Student: The target is the Fe-S cluster assembly protein HesB from Paenibacillus: MKLEVTERAVACLQGEWGFEPGEFIRVYARYAGGGAEPYVLGIQKERPRGDGRQESTVAGGMTFFIEEGDMWFVQDKKVTIDATGPDIQFVLE

The starting nanobody, numbered sequentially along its chain, is: QVQLVESGGGSVQAGGSLRLSCAASGYTDSIGAIAWFRQAPGKGDERVAVIITRTGSTNYADSVKGRFTISQDNAKNTVYLQMNSLKPEDTALYYCASGSSTIIDPEYDNWGQGTQVTVSS

Folding the sequences together gives this model.
């Protein structure tokens, strides 16, 4: 599993949402209900819990991470965090 | 829970103006963004404007840019949509939706019931 963050996502988070370098951002699976895909990815400001397995990357001075408890949803895929305007988007491949 | 109630809809002649209100109640500290959507008969939903409540940053659909203005009054937990130079094509059910301040994802969590705007020729 790889975690990548585009320049568009950094610009969105810092410019539209006011995030700053030095912040930690958790990528997590959440229940969305309905359809063929009941779970989706989300992000939130959150410090890592510490000792568990995680995958992380730094973009715009911000640390994006996914903890072992959320990796079931993404398995071995690459997760790319992207954006259009104020909207964050996830690409799994 | 967050509840959203729209008001200010009505009928107006083309070229006229209306101001919509979206009043938020409940756990309003959890709100990170409020958007206005519209649904015209036989068409899909369109997000016409969004405001990021912490920063005041705004974004507009091309169809309304220059005519509509979204703004907020945080003391009243209310977001406004000022609609100027209205056209018959702006006729729709207008409703607001909110997204979380601590969760940034592609979906809005709470939706209002809507207020009707009708623009006649």
């Amino acid at each position: 599993m790889k975690l990548e963050v585009t320049e568009r996502a950094v610009a969105c988070l810092q410019g539209e949402w006011g995030f700053e370098p030095g912040e930690f951002i958790r990528v997590y699976a959440r229940y969305a209900g309905g359809g063929a895909e009941p779970y989706v990815l989300g992000i939130q400001k959150e410090r890592p819990r510490g000792d568990g397995r995680q995958e992380s990357t730094v973009a715009g001075g911000m640390t994006f991470f996914i903890e072992e408890g959320d990796m079931w949803f993404v398995q071995d895929k690459k997760v790319t965090i992207d954006a259009t305007g104020p909207d964050i988007q996830f690409v799994l491949e | 829970q967050v509840q959203l109630v729209e008001s200010g809809g009505g009928s107006v002649q083309a070229g006229g103006s209306l101001r919509l209100s979206c009043a938020a109640s409940g756990y309003t500290d959890s709100i990170g963004a409020i958007a206005w959507f519209r649904q015209a008969p036989g068409k899909g939903d369109e997000r016409v404007a969004v405001i990021i409540t912490r920063t005041g940053s705004t974004n507009y659909a091309d169809s309304v840019k220059g005519r509509f203005t979204i703004s907020q009054d945080n003391a009243k937990n209310t977001v406004y949509l000022q609609m100027n130079s209205l056209k018959p094509e702006d006729t729709a059910l207008y409703y607001c939706a909110s997204g979380s301040s601590t969760i940034i994802d592609p979906e809005y969590d709470n939706w209002g019931q809507g207020t009707q705007v009708t623009v006649s020729s």

Where does it sit?

Tutor: CDR2 lies against the target's helical Glu16 and Trp17, with Pro86 nearby. CDR3 reaches the target's strand residues Tyr28, Arg30 and Ile43, and framework Arg47 pairs with target Asp87. Every structure and change in binding here is a prediction, not a measurement. Each design mutates the template, meaning the best nanobody so far.

Student: Is the design with Arg54 to Lys, Asn59 to Gln and Ile103 to Arg a poorer binder than the starting template?

Tutor: Yes, it is predicted to be much poorer. In the template, Arg54 hydrogen-bonds to the backbone of target Trp17 and Gly18, while Asn59 and Ile103 rest on target Pro86 and Tyr28. The variant has no reliable pose, so its contacts cannot single out a cause.

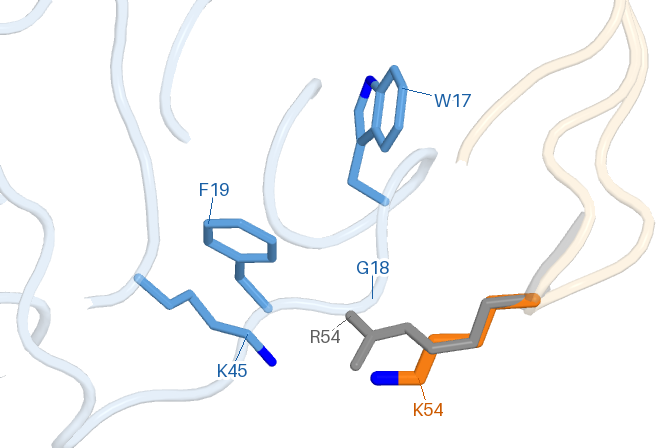
Arg54 to Lys, overlaid on the template's pose near Trp17, Gly18 and Lys45, with the old side chain gray, the new one orange and target residues blue. In every panel, a dashed line is a polar contact in that particular model; a bond that most other predictions lack is treated as absent in the text.

Student: Are Val50 to Thr, Ser57 to Ile and Ile104 to His favourable together?

Tutor: No, the prediction is strongly unfavourable, with no dependable placement. Val50 only grazes the target, but Ser57 hydrogen-bonds to target Glu16, and Ile104 nestles among target Trp17, Phe19, Ile43 and Ile88. Removing a hydroxyl and putting a polar ring in that greasy pocket could both hurt.

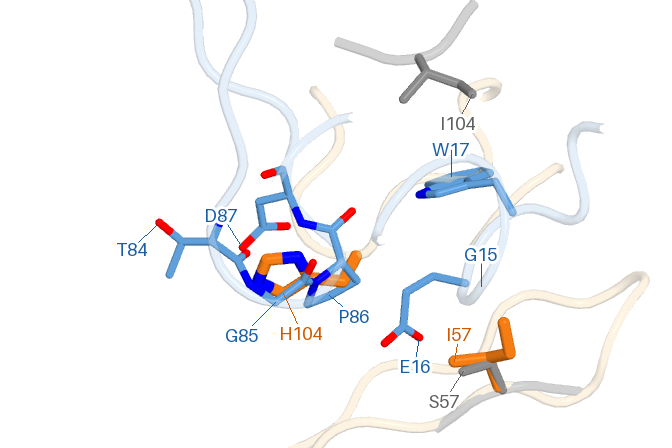
Ile104 to His and Ser57 to Ile, overlaid on the template's pose near target Glu16, Trp17 and Pro86.

Student: Do Ile52 to Met, Ser57 to Ala and Ile103 to Asp gain or lose affinity?

Tutor: They are likely to lose a great deal. Ile52 normally lies against target Glu16 and Trp17. The new arrangement is uncertain, but alanine cannot supply Ser57's hydrogen bond, and aspartate offers target Tyr28 little nonpolar surface.

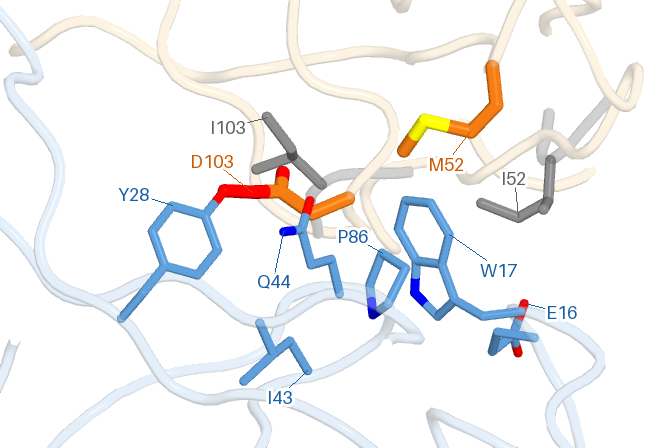
Ile103 to Asp and Ile52 to Met, with target Glu16, Trp17 and Tyr28.

Student: Is the target bound less tightly after Thr55 to Lys, Ser57 to Arg and Asn59 to Trp?

Tutor: Yes, less tightly in the model, with no convincing pose. Thr55 and Ser57 hydrogen-bond to the backbone and side chain of target Glu16. Positive charges might seem attractive there, but three bulky replacements may spoil a close fit.

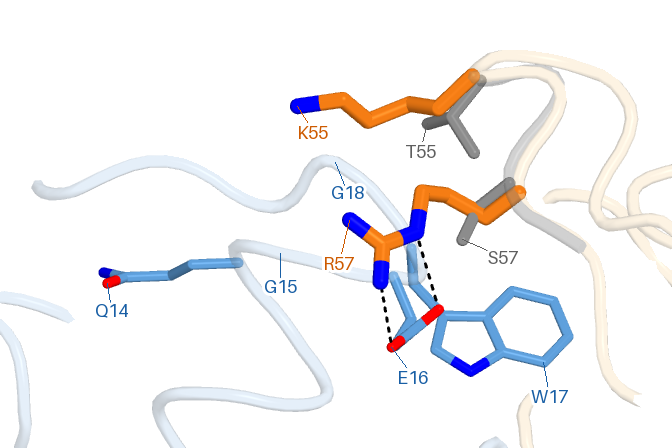
Thr55 to Lys and Ser57 to Arg beside target Gly15, Glu16 and Trp17.

Student: Do Ile104 to Glu, Asp105 to Ser and Asp109 to Pro make a poorer binder?

Tutor: Yes, a far poorer one is expected, and its position is unresolved. Asp109 is peripheral, but glutamate at 104 would bring charge into the hydrophobic pocket, and serine cannot replace Asp105's salt bridge with target Arg30.

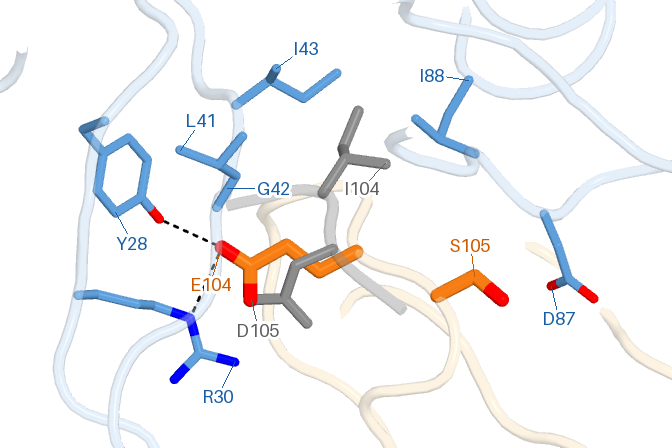
Ile104 to Glu and Asp105 to Ser, with target Tyr28, Arg30, Ile43 and Ile88.

Student: Is combining Gly32 to Ala, Arg54 to His and Pro106 to Ala favourable?

Tutor: No, it is computed to be very unfavourable, without a trustworthy pose. Histidine may not reach the target backbone as Arg54 does. Gly32 and Pro106 hardly meet the target, though they could help shape their loops.

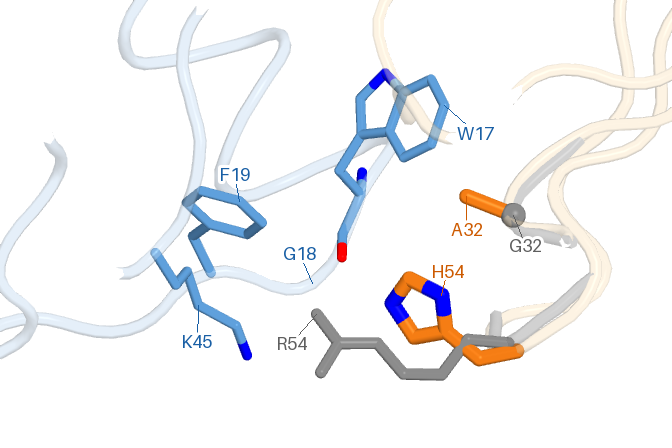
Arg54 to His and Gly32 to Ala, overlaid on the template's pose near target Trp17, Gly18 and Phe19.

Student: Is affinity gained or lost with Thr55 to Gln, Ser100 to Arg and Glu107 to Lys?

Tutor: A large loss is likely, and the docking is uncertain. Glutamine may fit worse than Thr55 against target Glu16 and Trp17. Ser100 and Glu107 only brush the target, but lysine at 107 would bring a like charge near its Arg30.

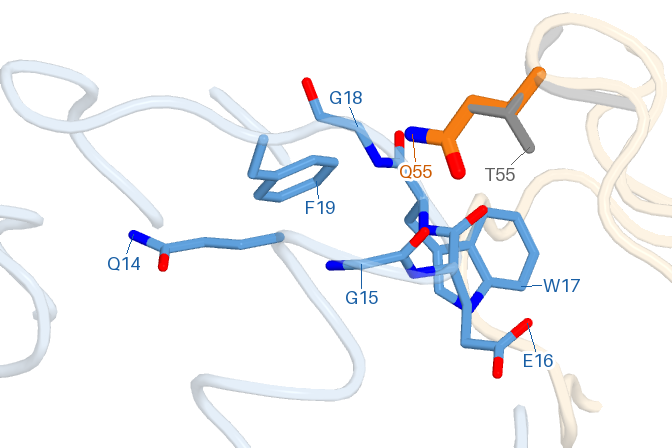
Thr55 to Gln, overlaid on the template's pose by target Glu16, Trp17 and Gly18.

Student: Is binding less tight after Ala33 to Asp, Thr102 to Asp and Ile103 to Arg?

Tutor: No, it is predicted to be much tighter, and this becomes the template. Two marginal positions now engage: Asp33 in CDR1 leans on target Trp17, and Asp102 forms a backbone-to-backbone hydrogen bond with target Lys45. Arg103 keeps the contact with target Tyr28 despite the like charge of Arg30 nearby. The binder's Asp105 also gains a hydrogen bond to Tyr28, and its Glu107 meets target Ala32. CDR3 seems better seated, but no single mutation can take the credit.

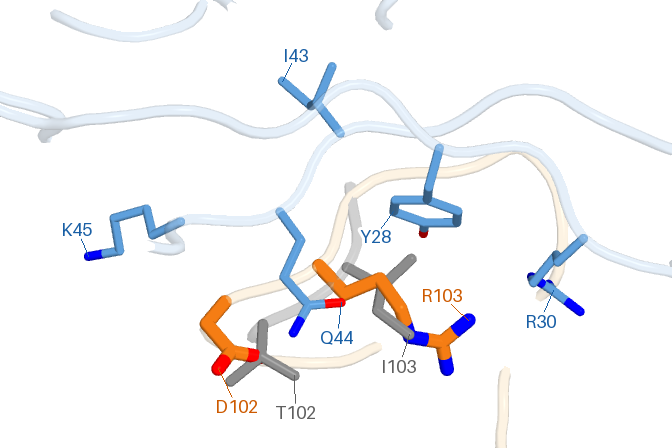
Ile103 to Arg and Thr102 to Asp, with target Tyr28, Arg30 and Lys45.

Student: Is that template a poorer binder with Asn59 to Lys, Ser100 to Asn and Asp102 to His?

Tutor: Yes, far poorer by prediction. Yet Lys59 stays on target Pro86, adding a salt bridge to Asp87 and a hydrogen bond to Thr84's backbone. His102 keeps the backbone bond to target Lys45, and Asn100 loses only a faint contact. The contacts do not explain the drop, though losing negative charge near Lys45 may matter.

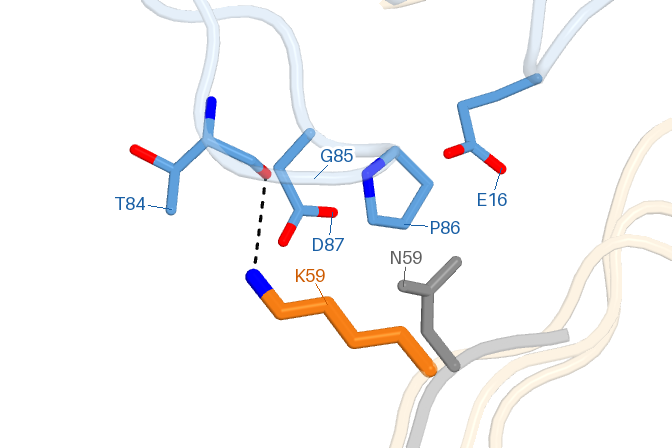
Asn59 to Lys beside target Thr84, Pro86 and Asp87.

Student: Are Ile52 to Tyr, Ser57 to Arg and Ser100 to Asp favourable?

Tutor: No, they are modelled as highly unfavourable, with no credible placement. All three sit by target Glu16 or Trp17. Losing Ser57's small hydrogen-bonding side chain is one possible cause, but the effects cannot be separated.

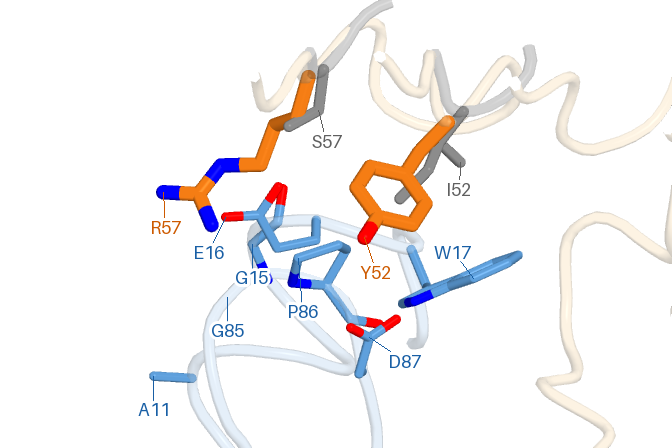
Ile52 to Tyr and Ser57 to Arg, overlaid on the template's pose near target Glu16, Trp17 and Pro86.

Student: Do Ser57 to Tyr, Ile104 to Val and Pro106 to Val gain or lose affinity?

Tutor: They are likely to lose it. Tyr57 touches target Glu16 and Pro86 but lacks serine's hydrogen bond. Val104 stays in the pocket, even meeting target Leu13, but loses the backbone bond to Ile43. Val106 gives up proline's contact with target Val40. The binder's Arg103 and Asp105 also leave target Tyr28, suggesting that CDR3 shifts.

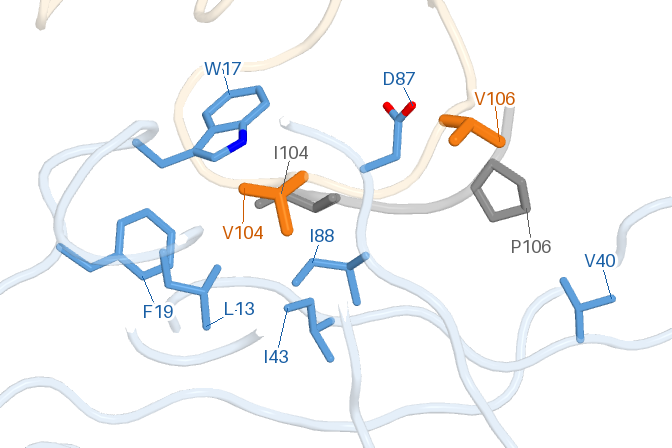
Ile104 to Val and Pro106 to Val, with target Leu13, Trp17, Val40 and Ile43.

Student: Is the target held less tightly after Ile52 to His, Asn59 to Met and Asp105 to Val?

Tutor: Yes, much less tightly in the prediction, with no clear pose. The first two alter contacts with target Glu16, Trp17 and Pro86. Valine can make neither Asp105's salt bridge to target Arg30 nor its hydrogen bond to Tyr28, a plausible cost.

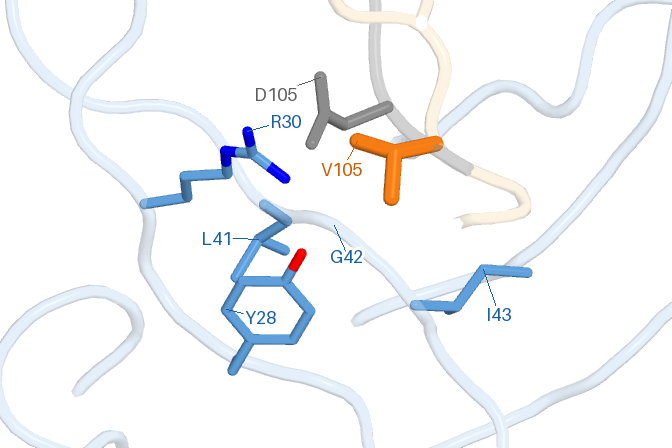
Asp105 to Val near target Tyr28 and Arg30.

Student: Do Thr55 to Asn, Asp102 to Thr and Glu107 to Asp give a poorer binder?

Tutor: Yes, a far poorer one is predicted, and it cannot be placed reliably. The mutations look mild, but Thr55 fits against target Glu16 and Trp17, threonine at 102 removes a charge near target Lys45, and aspartate may fall short of Glu107's contacts with target Arg30 and Ala32.

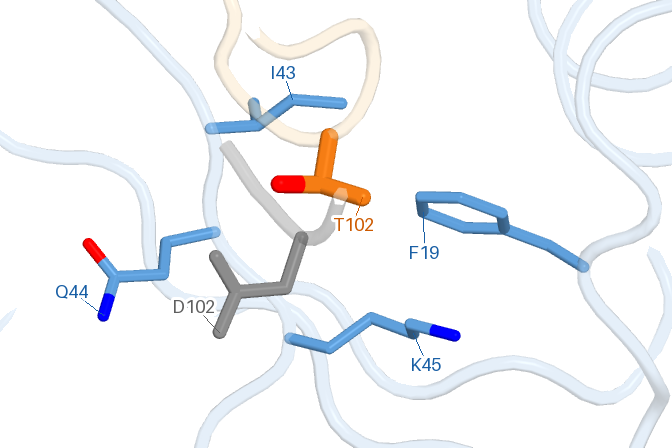
Asp102 to Thr, overlaid on the template's pose by target Ile43, Gln44 and Lys45.

Student: Are Ile52 to Tyr, Gly99 to Arg and Ser101 to Pro favourable?

Tutor: Yes, they are predicted to be favourable, and all three enter the template. Tyr52 keeps isoleucine's contacts with target Glu16 and Trp17, and also reaches Pro86, hydrogen-bonding to its backbone. Positions 99 and 101 had no lasting contact; now Arg99 lies against target Trp17, and Pro101 grazes Trp17 and Phe19, perhaps stiffening the loop. The binder's Glu107 trades packing for a salt bridge with target Arg30, while its Thr55 leaves Trp17. Tyr52 also appears in an earlier, weaker design, so the accompanying mutations evidently matter.

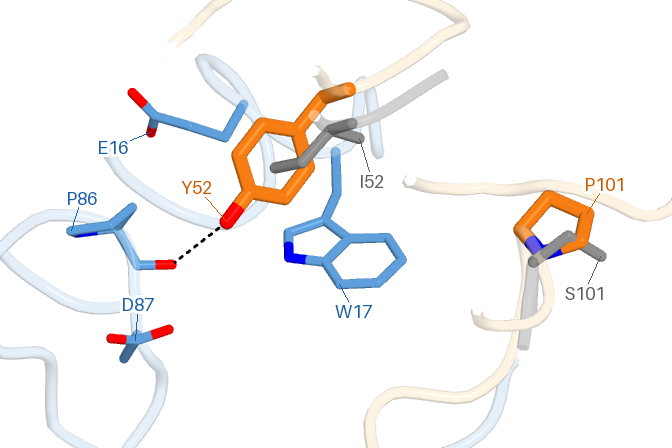
Ile52 to Tyr and Ser101 to Pro, with target Glu16, Trp17 and Pro86.

Student: Does this template gain or lose affinity with Ser57 to Asn, Asp102 to Leu and Ile104 to Val?

Tutor: It is likely to lose a lot, and the pose is doubtful. Asp102 now has a salt bridge with target Lys45, which leucine cannot form. Asparagine and valine may also fit less well at target Glu16 and in the pocket.

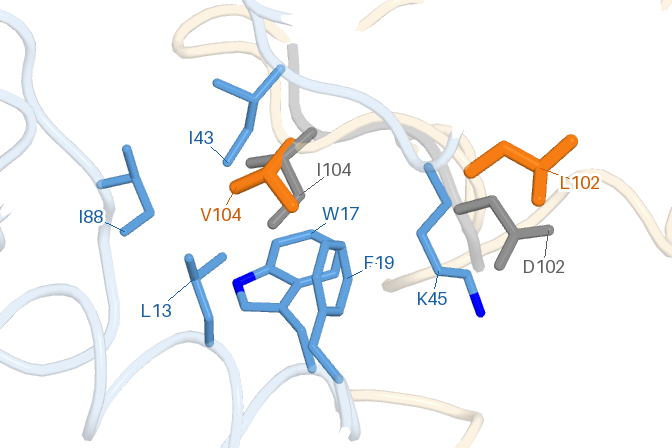
Ile104 to Val and Asp102 to Leu, with target Trp17, Phe19, Ile43 and Lys45.

Student: Is binding less tight after Thr55 to Pro, Ser57 to Lys and Ser100 to Pro?

Tutor: Yes, it is expected to be far less tight, with no settled placement. Both hydroxyl side chains beside target Glu16 disappear, and two prolines could distort the loops.

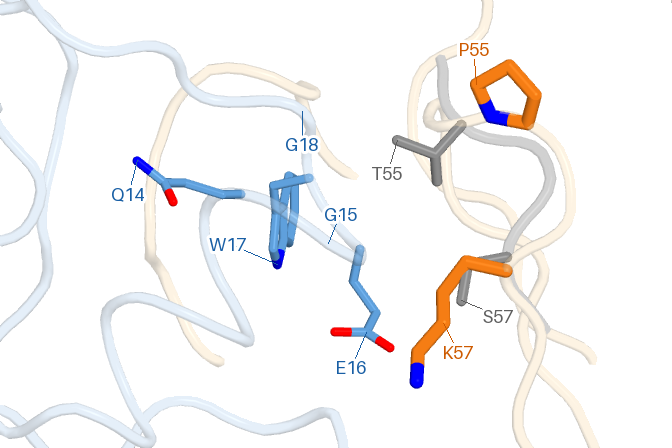
Ser57 to Lys and Thr55 to Pro, overlaid on the template's pose by target Gly15, Glu16 and Trp17.

Student: Do Gly32 to Phe, Arg54 to Asn and Ile104 to Met make a poorer binder?

Tutor: Yes, much poorer in the model, with no reliable pose. Asparagine cannot keep the salt bridge Arg54 now makes with target Glu20. Phe32 may crowd target Trp17, and methionine, though hydrophobic, lacks isoleucine's branched shape.

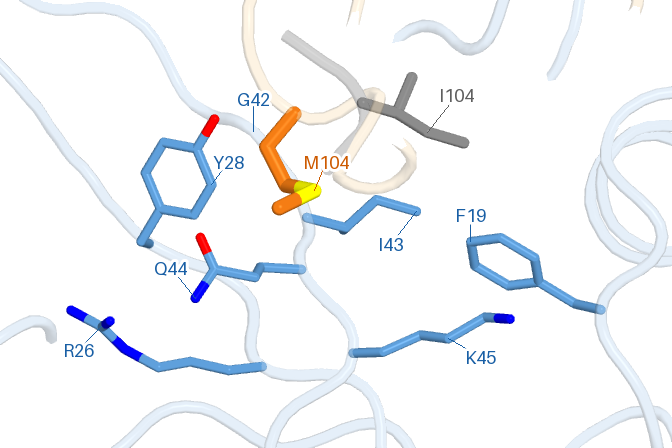
Ile104 to Met, overlaid on the template's pose near target Phe19, Tyr28 and Ile43.

Student: Which design is best overall?

Tutor: The one carrying Ala33 to Asp, Ile52 to Tyr, Gly99 to Arg, Ser101 to Pro, Thr102 to Asp and Ile103 to Arg. It is predicted to bind far better than the start, with a confidently modelled interface: QVQLVESGGGSVQAGGSLRLSCAASGYTDSIGDIAWFRQAPGKGDERVAVIYTRTGSTNYADSVKGRFTISQDNAKNTVYLQMNSLKPEDTALYYCASRSPDRIDPEYDNWGQGTQVTVSS

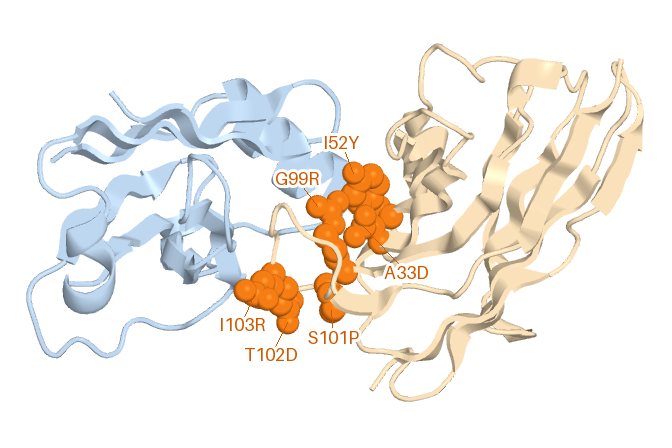
The whole final complex, with the target pale blue, the binder pale orange and side chains that differ from the start as orange spheres.

Student: What does this target want from a binder?

Tutor: Mutations come in groups, so these preferences are inferred. The predictions favour isoleucine at binder position 104, filling the target's Trp17, Phe19, Ile43 and Ile88 pocket, with backbone bonds from 104 and 102 to target Ile43 and Lys45. They favour acidic residues at 102, facing target Lys45, and at 105 and 107, facing Arg30, with Arg103 against target Tyr28 and Pro106 against Val40.

Around target Trp17, they favour the binder's Asp33, Tyr52 and Arg99. Small hydroxyl side chains at 55 and 57 suit target Glu16, while the binder's Arg54 and Arg47 pair with target Glu20 and Asp87. They disfavour designs that replace Ile104, even conservatively, swap out Thr55 or Ser57, or strip the charges from Arg54 and the CDR3 acids.